The binder covers a surface of methylated-DNA--protein-cysteine methyltransferase from Thermoflavifilum sp. that comprises a basic loop, a neighbouring proline-containing loop with nearby helical residues, and the C-terminal tail. It is an 80-residue minibinder that faces this surface mainly with its β-strands and first helix. All structures and binding effects here are computed and await experimental testing.

Target sequence: MHRLFHQYYQSPIGWLHIQSTDEAIVAIEFCESVTEDEVPHALTQEACIQLQAYFASKRHRFELPIQLRGTTFQQQVWRQLMQIPYGATISYLTLAKLMGNTKSIRAVAHANARNPLAIIVPCHRVIGEDGSLVGYAAGIWRKQWLLEHESSAHQLTLHFS

Starting binder sequence: MKLTIEELSEVVRKVVELYMKENPELELKSVNLFPDENIVDVIFESDGLPYFLSVEIDPKDLRKVHVTEGGGGSWDLELN

Here is the predicted structure of the unmutated complex.
């Protein structure tokens, strides 16, 4: 059994509990309070550094070794989420289409809610067809905050004739 | 080294033009510039599905980019 390392990061929208093995980040979860003694690792420290830069709008991509722990289907959904860039959103229907099965919307939404790595696996970037937020495991207000935070990207309009 | 918005814009224009020429079914939906990272994210659409492209630009040589495609591979390009 591999030892887990723990670190907490205080974000503008609450505490994040970061867990890693000696090889990869395995969990990032919003929590209401710091409840466990920290056992830091170079990986949890690097995750805190990158989260700080993300919340400061200085980092738009995460570069961390991760391990996604879930069913094969869950892992496929989470990997698809990771392709959605900072500042963009897609619908649950579009995500199901990208998974190759439009009939899987409910299963995709369930996998989205089971995301083990908040922010880094960007489940907050999936919304309803009408633009509604629908839901977020850590509370819709955090999802709204994250989307508004990301909306400040430098957008360029290119015209081709 | 941090590229200017103008430098990022010029590089991405060339990449987008190449992709649309080689893939006429792609429609450009958005281009987002990240100067602090010398990265540009491009979203195309084809048949109602998004196609994500990420372009990392070498600040020492603007002809050299590293392109990552959503769901696919990545490679280096040298632009003219």
């Amino acid at each position: 059994m591999h030892r887990l390392f723990h670190q907490y990061y205080q974000s503008p929208i609450g505490w994040l509990h970061i867990q890693s093995t000696d090889e990869a980040i395995v969990a990032i979860e919003f929590c209401e309070s710091v409840t466990e003694d920290e056992v830091p690792h170079a990986l949890t420290q690097e995750a805190c550094i990158q989260l700080q830069a993300y919340f400061a709008s200085k980092r738009h991509r995460f570069e961390l070794p991760i391990q996604l722990r879930g069913t094969t289907f869950q892992q496929q959904v989470w990997r698809q989420l990771m392709q959605i860039p900072y500042g963009a959103t897609i619908s649950y229907l579009t995500l199901a289409k990208l998974m190759g099965n439009t009939k899987s919307i409910r299963a995709v939404a369930h996998a989205n809610a089971r995301n083990p790595l908040a922010i880094i696996v960007p489940c907050h970037r999936v919304i309803g067809e009408d633009g509604s937020l629908v839901g977020y495991a850590a509370g819709i207000w955090r999802k709204q905050w994250l989307l508004e935070h990301e909306s400040s990207a430098h957008q360029l309009t290119l015209h081709f004739s | 080294m941090k590229l200017t918005i103008e430098e990022l814009s010029e590089v991405v224009r060339k990449v987008v033009e190449l992709y649309m020429k080689e893939n006429p079914e792609l429609e450009l939906k958005s281009v987002n510039l990240f100067p602090d990272e010398n990265i540009v994210d491009v979203i195309f659409e084809s048949d109602g599905l998004p196609y994500f492209l990420s372009v990392e630009i070498d600040p020492k040589d603007l002809r050299k980019v590293h392109v990552t495609e959503g769901g696919g591979g990545s490679w280096d390009l040298e632009l003219n």

Initially, the binder's first strand pairs with the target's tail at H154 and L156. Binder F34, E37 and I39 face target R59 to R61, while the third strand runs past target Q83 to P85 and reaches T94, K97 and L98. Each step makes one or more replacements in the template, the best design so far, and is compared with it.

## Step 1: E37A

E37A is predicted to diminish binding. In the template, this binder loop glutamate rests against target R59 and H60 and hydrogen-bonds to both the backbone and side chain of H60. Alanine cannot make those side-chain bonds, and the variant cannot be placed reliably on the target. The carboxylate probably helps anchor the binder at the basic loop. E37 stays.

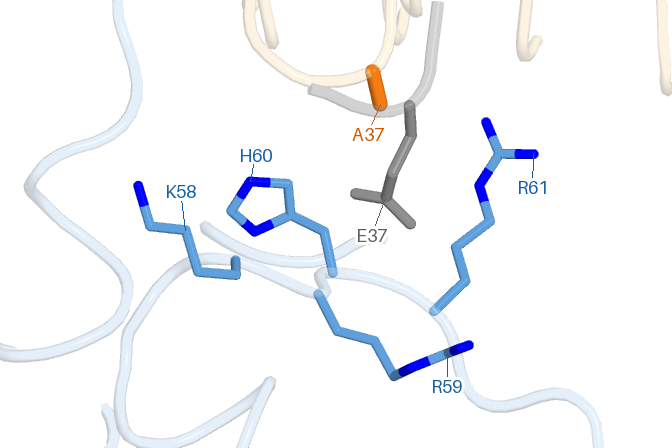
Binder replacement E37A beside target K58, R59, H60 and R61, with the old side chain gray, the new one orange and target residues blue. The close-ups each come from a single predicted structure, whose polar contacts are dashed; the description keeps to bonds found in a majority of the models.

## Step 2: V31A, N32L, I39Y and G70A

Together, V31A, N32L, I39Y and G70A are predicted to boost binding. On the binder's first strand, A31 keeps the backbone hydrogen bond to target L156 but gives up valine's packing against L156 and L158. L32 settles against target G87 and Q155, where asparagine made only glancing contacts. Y39 meets target R61, as isoleucine did, and A70 rests on target Q83. Binder E37 loses target R59, and binder I43 loses P85. No single replacement can be credited, and all four enter the template.

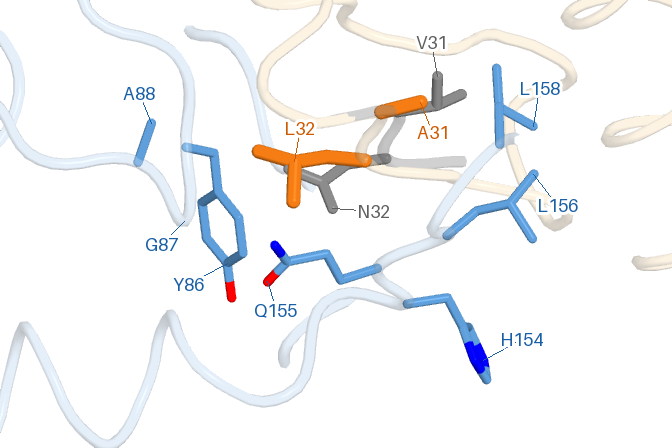
V31A and N32L with target Y86 to A88, H154 to L156, and L158.

## Step 3: L49F

L49F is predicted to diminish binding. Both leucine and phenylalanine at this third-strand position lie against K97 and L98 on a target helix, so the contacts do not explain the loss. A rigid ring may fit here less comfortably than a branched aliphatic group. The template keeps L49.

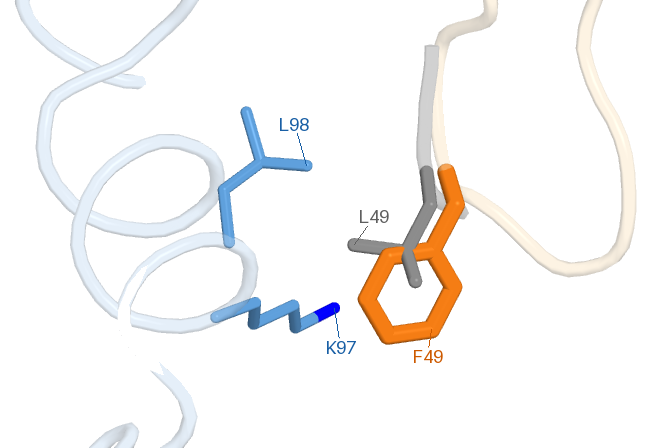
L49F next to target K97 and L98.

## Step 4: A70G

Reverting to glycine with A70G is predicted to leave binding essentially unchanged. Without its methyl group, this binder loop residue only grazes target Q83. That contact seems to matter little, which suggests that the gain in step 2 came mainly from the other replacements. A70 is retained.

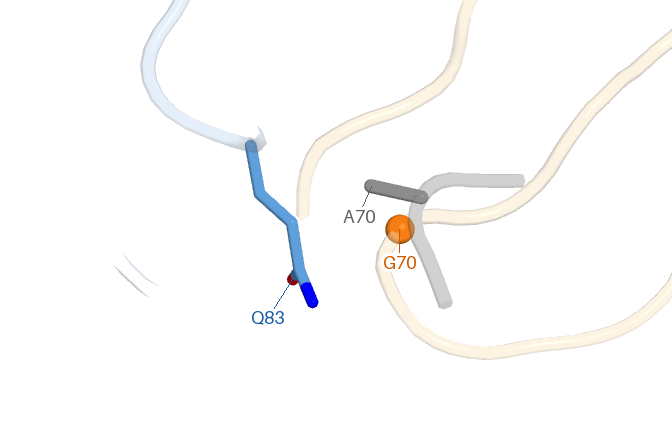
A70G next to target Q83.

## Step 5: Y39E

Placing an acid on the second strand with Y39E is predicted to diminish binding. Tyrosine lies against target R61, whereas glutamate forms a salt bridge with it and a hydrogen bond to target H60. Binder D41 also pairs with R61, but binder E56 loses its own bridge to that arginine. The acids may be competing for one charge, and the new bonds may not repay the cost of stripping water from them. Y39 remains.

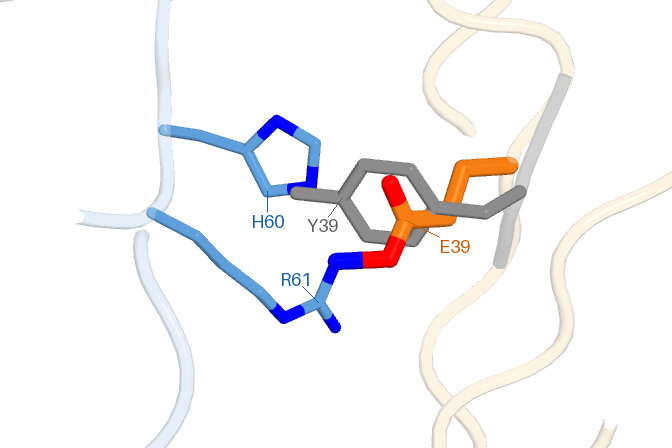
Y39E with target H60 and R61.

## Step 6: S54T

S54T is predicted to boost binding. The third-strand serine hydrogen-bonds to target R61, while threonine only brushes it, so the contacts offer no explanation for the gain. Threonine's preference for β-strands may steady the binder's sheet. T54 joins the template.

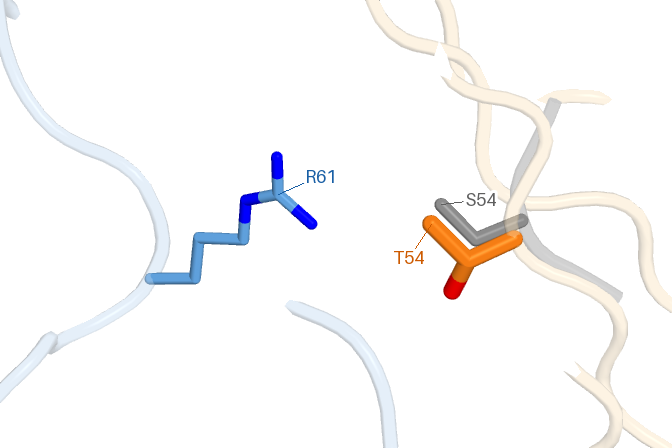
S54T beside target R61.

## Step 7: S30G, A31H, F34H and E37M

The combination of S30G, A31H, F34H and E37M is predicted to diminish binding sharply. G30 loses serine's faint contacts with the tail. A31, whose backbone pairs with target L158 in this template, gives way to a histidine that bonds to the backbone of L156. H34 stays against target H60 and Y86 and adds a hydrogen bond to H60. M37 lies along target K58 to H60 without glutamate's hydrogen bonds.

Losing the E37 carboxylate is a plausible cause, given step 1, and glycine may loosen the strand, but the effects cannot be separated. None of the four is kept.

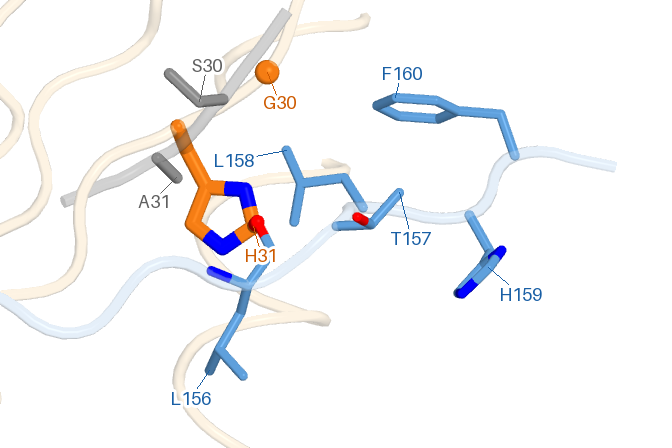
A31H and S30G along target L156 to F160.

## Step 8: K29Q

K29Q is predicted to have little effect on binding. The backbone hydrogen bond between this first-strand position and target F160 disappears, while R13, V16 and E17 of the binder's first helix gain contact with F160. The end of the tail appears able to trade one resting place for another. The template keeps K29.

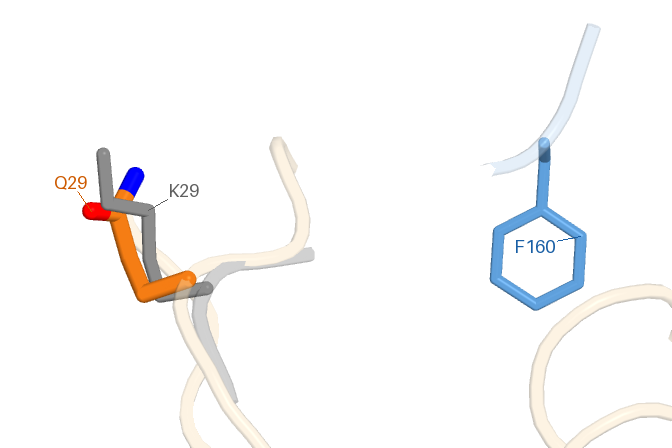
K29Q near target F160.

## Step 9: S30A and G71A

With S30A and G71A, predicted binding stays about level. A30 rests against target Q155, where serine only skimmed T157 to F160, and A71 loses glycine's slight contact with target Q83. Binder V16 and E17 pick up target F160, and binder L28 picks up L158. These added contacts bring no evident net benefit, and neither replacement is adopted.

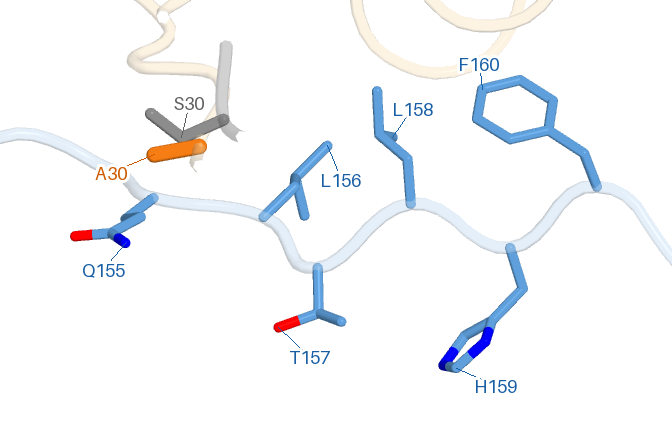
S30A along target Q155 to F160.

## Step 10: L33M and F52M

Introducing L33M and F52M is predicted to diminish binding greatly. In the template, L33 pairs with the backbone of target L156 and nestles against L156 and L158, while F52 covers target Q83, I84 and P85. The variant has no dependable modelled position on the target, so its contacts cannot be read. Flexible methionines may supply less well-defined surfaces at these two separate patches, though either could be responsible. Both are discarded.

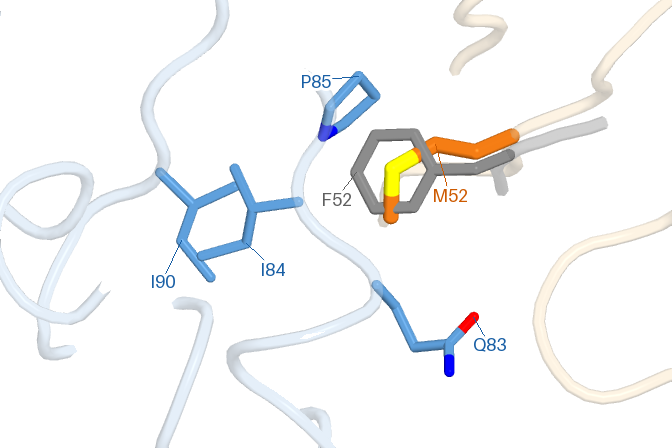
F52M with target Q83, I84, P85 and I90.

## Step 11: F52Y

F52Y is predicted to boost binding. Tyrosine covers the same target residues as phenylalanine, Q83, I84 and P85, and elsewhere binder R13 gains contact with target F160. The ring preserves a flat face against the proline. Its hydroxyl may suit the partly polar surroundings, although no new hydrogen bond appears to account for the gain. Y52 is carried forward.

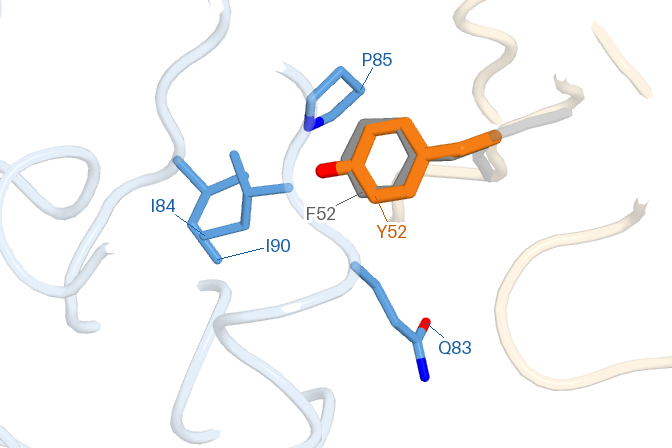
F52Y with target Q83, I84, P85 and I90.

## Step 12: L33K and Y52V

L33K paired with Y52V is predicted to diminish binding severely. K33 keeps contact with target L156 and bonds to the backbone of H154, but loses L158. V52 reaches only target P85. The binder sits differently, with its first helix gaining tail contacts while D41, L49 and P50 lose target P85, K97 and T94, respectively. A charge beside the tail's leucines and the missing ring could each contribute. The template is unchanged.

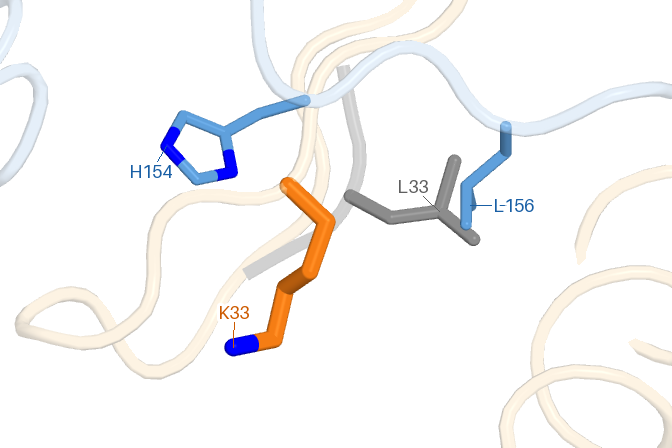
L33K with target H154 and L156, the old binder superimposed on the new pose.

## Step 13: S30N and E56D

S30N and E56D are jointly predicted to boost binding. S30 has no lasting target contact in this template, whereas N30 hydrogen-bonds to target Q155, a natural pairing of two amides. On the third strand, D56 preserves glutamate's salt bridge to target R61 with a shorter, less flexible side chain. Either change might help, and both pass into the template.

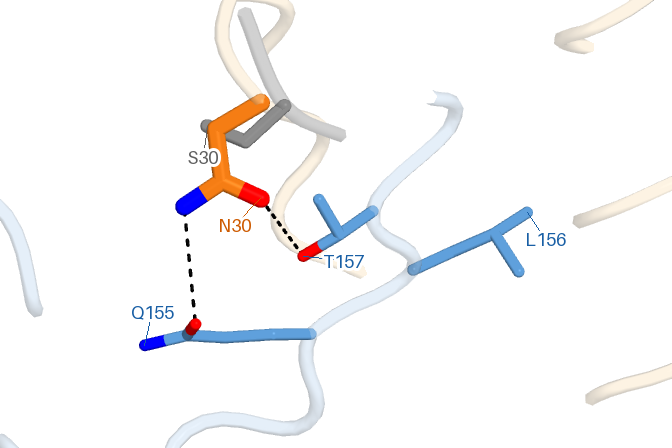
S30N beside target Q155, L156 and T157.

## Step 14: E27P and L28M

E27P with L28M is predicted to diminish binding markedly. Neither residue at binder position 27 holds a target contact. L28, however, lies against target L158 and F160, while M28 only grazes F160. The binder is repositioned, and its first helix gains tail contacts as N30 and L32 lose target Q155 and A31 loses its backbone bond to L156. Proline may distort the strand, or methionine may support the tail poorly. Neither is retained.

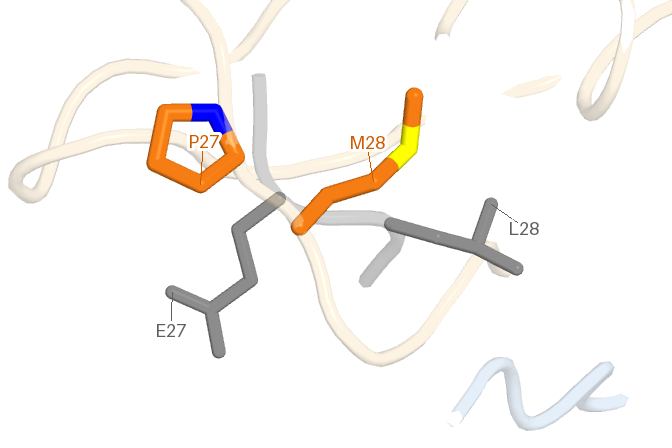
L28M and E27P, with the old binder superimposed on the new pose and no target residue near enough to be drawn.

## Step 15: E37Q and I43L

The pair E37Q and I43L is predicted to diminish binding substantially. Q37 bonds to the backbone of target H60 and R61, but lacks glutamate's charge and its bond to the H60 side chain. L43 reaches target P85, where isoleucine only brushed A88. Binder L32 gains target G87, while binder Y52 loses I84. A need for an acid at position 37 would fit steps 1 and 7, although L43 may also disturb the packing around Y52. E37 and I43 stay.

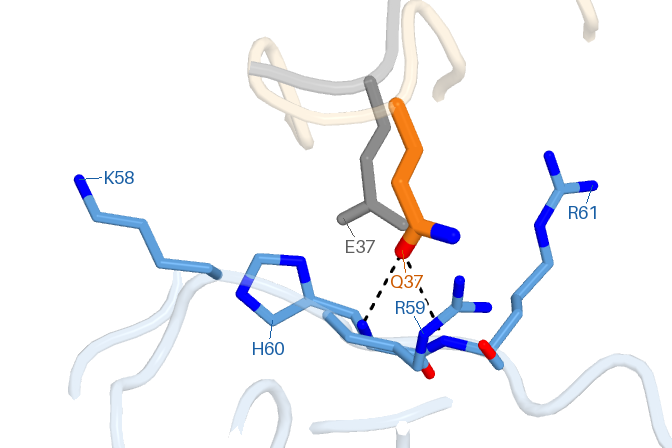
E37Q with target K58, R59, H60 and R61.

## Step 16: D41A

D41A is predicted to diminish binding. Both side chains at this second-strand position touch target P85, and binder S9 and L32 even gain contacts with target L156 and G87. The contacts therefore leave the loss unexplained, though aspartate may contribute attraction to the nearby target R61. D41 is kept.

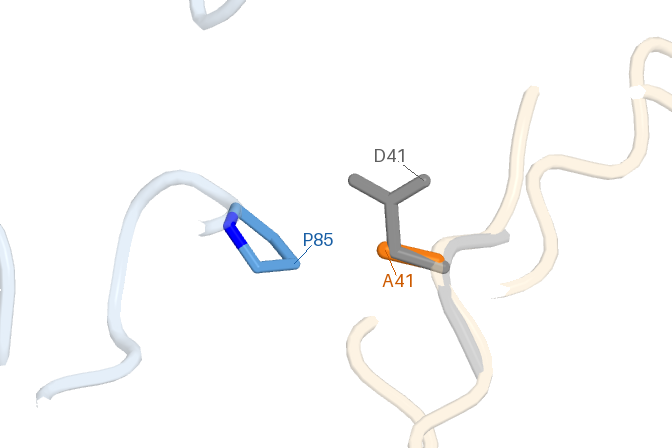
D41A beside target P85.

## Step 17: F34V

Shrinking the side chain with F34V is predicted to diminish binding. Phenylalanine spans target H60, Y86 and A153, linking both loops to the tail, whereas valine misses A153. Binder L32 gains target A88, but binder I5 and L28 lose the tail's H154 and L158. The larger ring probably fills this junction better, and F34 remains.

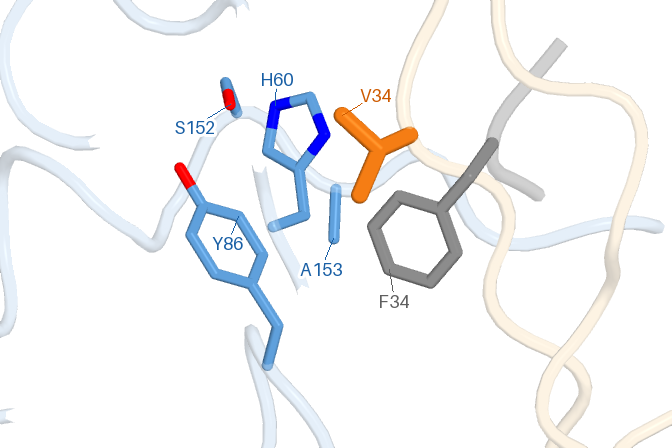
F34V with target H60, Y86, S152 and A153.

## Step 18: L8A and L33F

L8A and L33F together are predicted to boost binding. In the first helix, L8 has no persistent target contact, and A8 lightly touches target L156. F33 keeps leucine's backbone bond to target H154 and its packing against L156. Binder V12, R13 and L32 gain target L158, H159 and G87, respectively, while binder I5 loses H154. The smaller helix residue may make room for the ring and help seat the tail, but neither replacement is tested alone. Both are adopted.

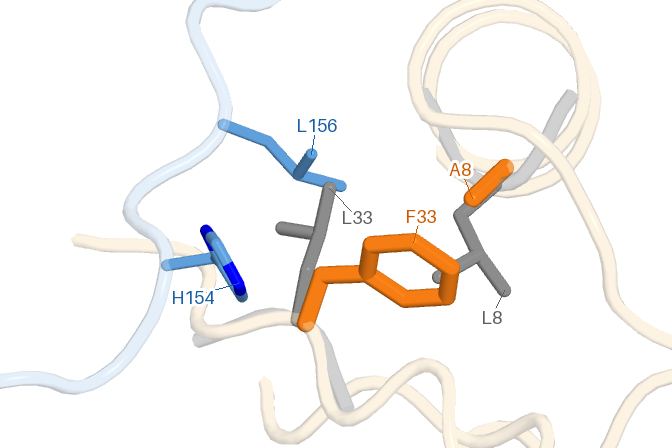
L33F and L8A with target H154 and L156.

## The final design and the target's preferences

The step 18 design is the best overall. It carries L8A, S30N, V31A, N32L, L33F, I39Y, F52Y, S54T, E56D and G70A, has a confidently modelled interface, and is predicted to bind far better than the starting binder.

Final binder sequence: MKLTIEEASEVVRKVVELYMKENPELELKNALFFPDENYVDVIFESDGLPYYLTVDIDPKDLRKVHVTEAGGGSWDLELN

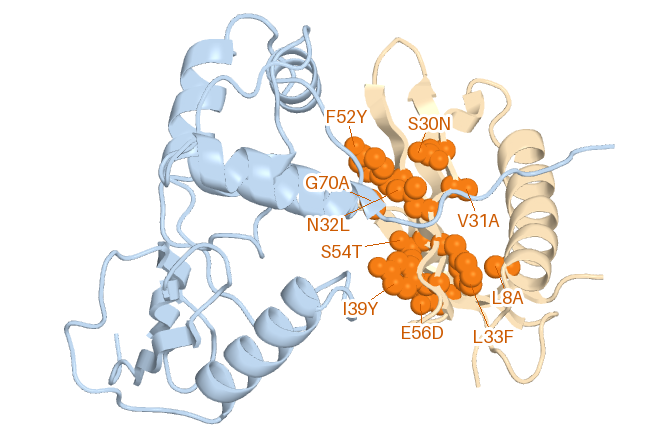
The whole final complex, with the target pale blue, the binder pale orange and side chains that differ from the start shown as orange spheres.

Along the target's tail, the predictions favor an intact binder strand, with positions 31 and 33 pairing with the backbone of L156 and H154. Binder V12, V16, L28 and F33 offer hydrophobic surface to target L156, L158 and F160, while N30 supplies an amide for Q155. Several of these preferences rest on combined replacements.

At the basic loop, the predictions favor glutamate at binder position 37 for target H60, and an acid at 56 with tyrosine at 39 for R61. Threonine is preferred to serine at 54. Binder F34 provides a large ring between target H60, Y86 and A153. Target Q83 to P85 suits an aromatic residue at 52, preferably tyrosine, with aspartate at 41, and target K97 and L98 suit leucine at 49.

The predictions argue against removing the acids at 37 or 41, adding one at 39, shrinking F34 or enlarging L49. Combinations that put proline or glycine in the first strand, or that place methionine or lysine at 33 while removing the ring at 52, are also best avoided.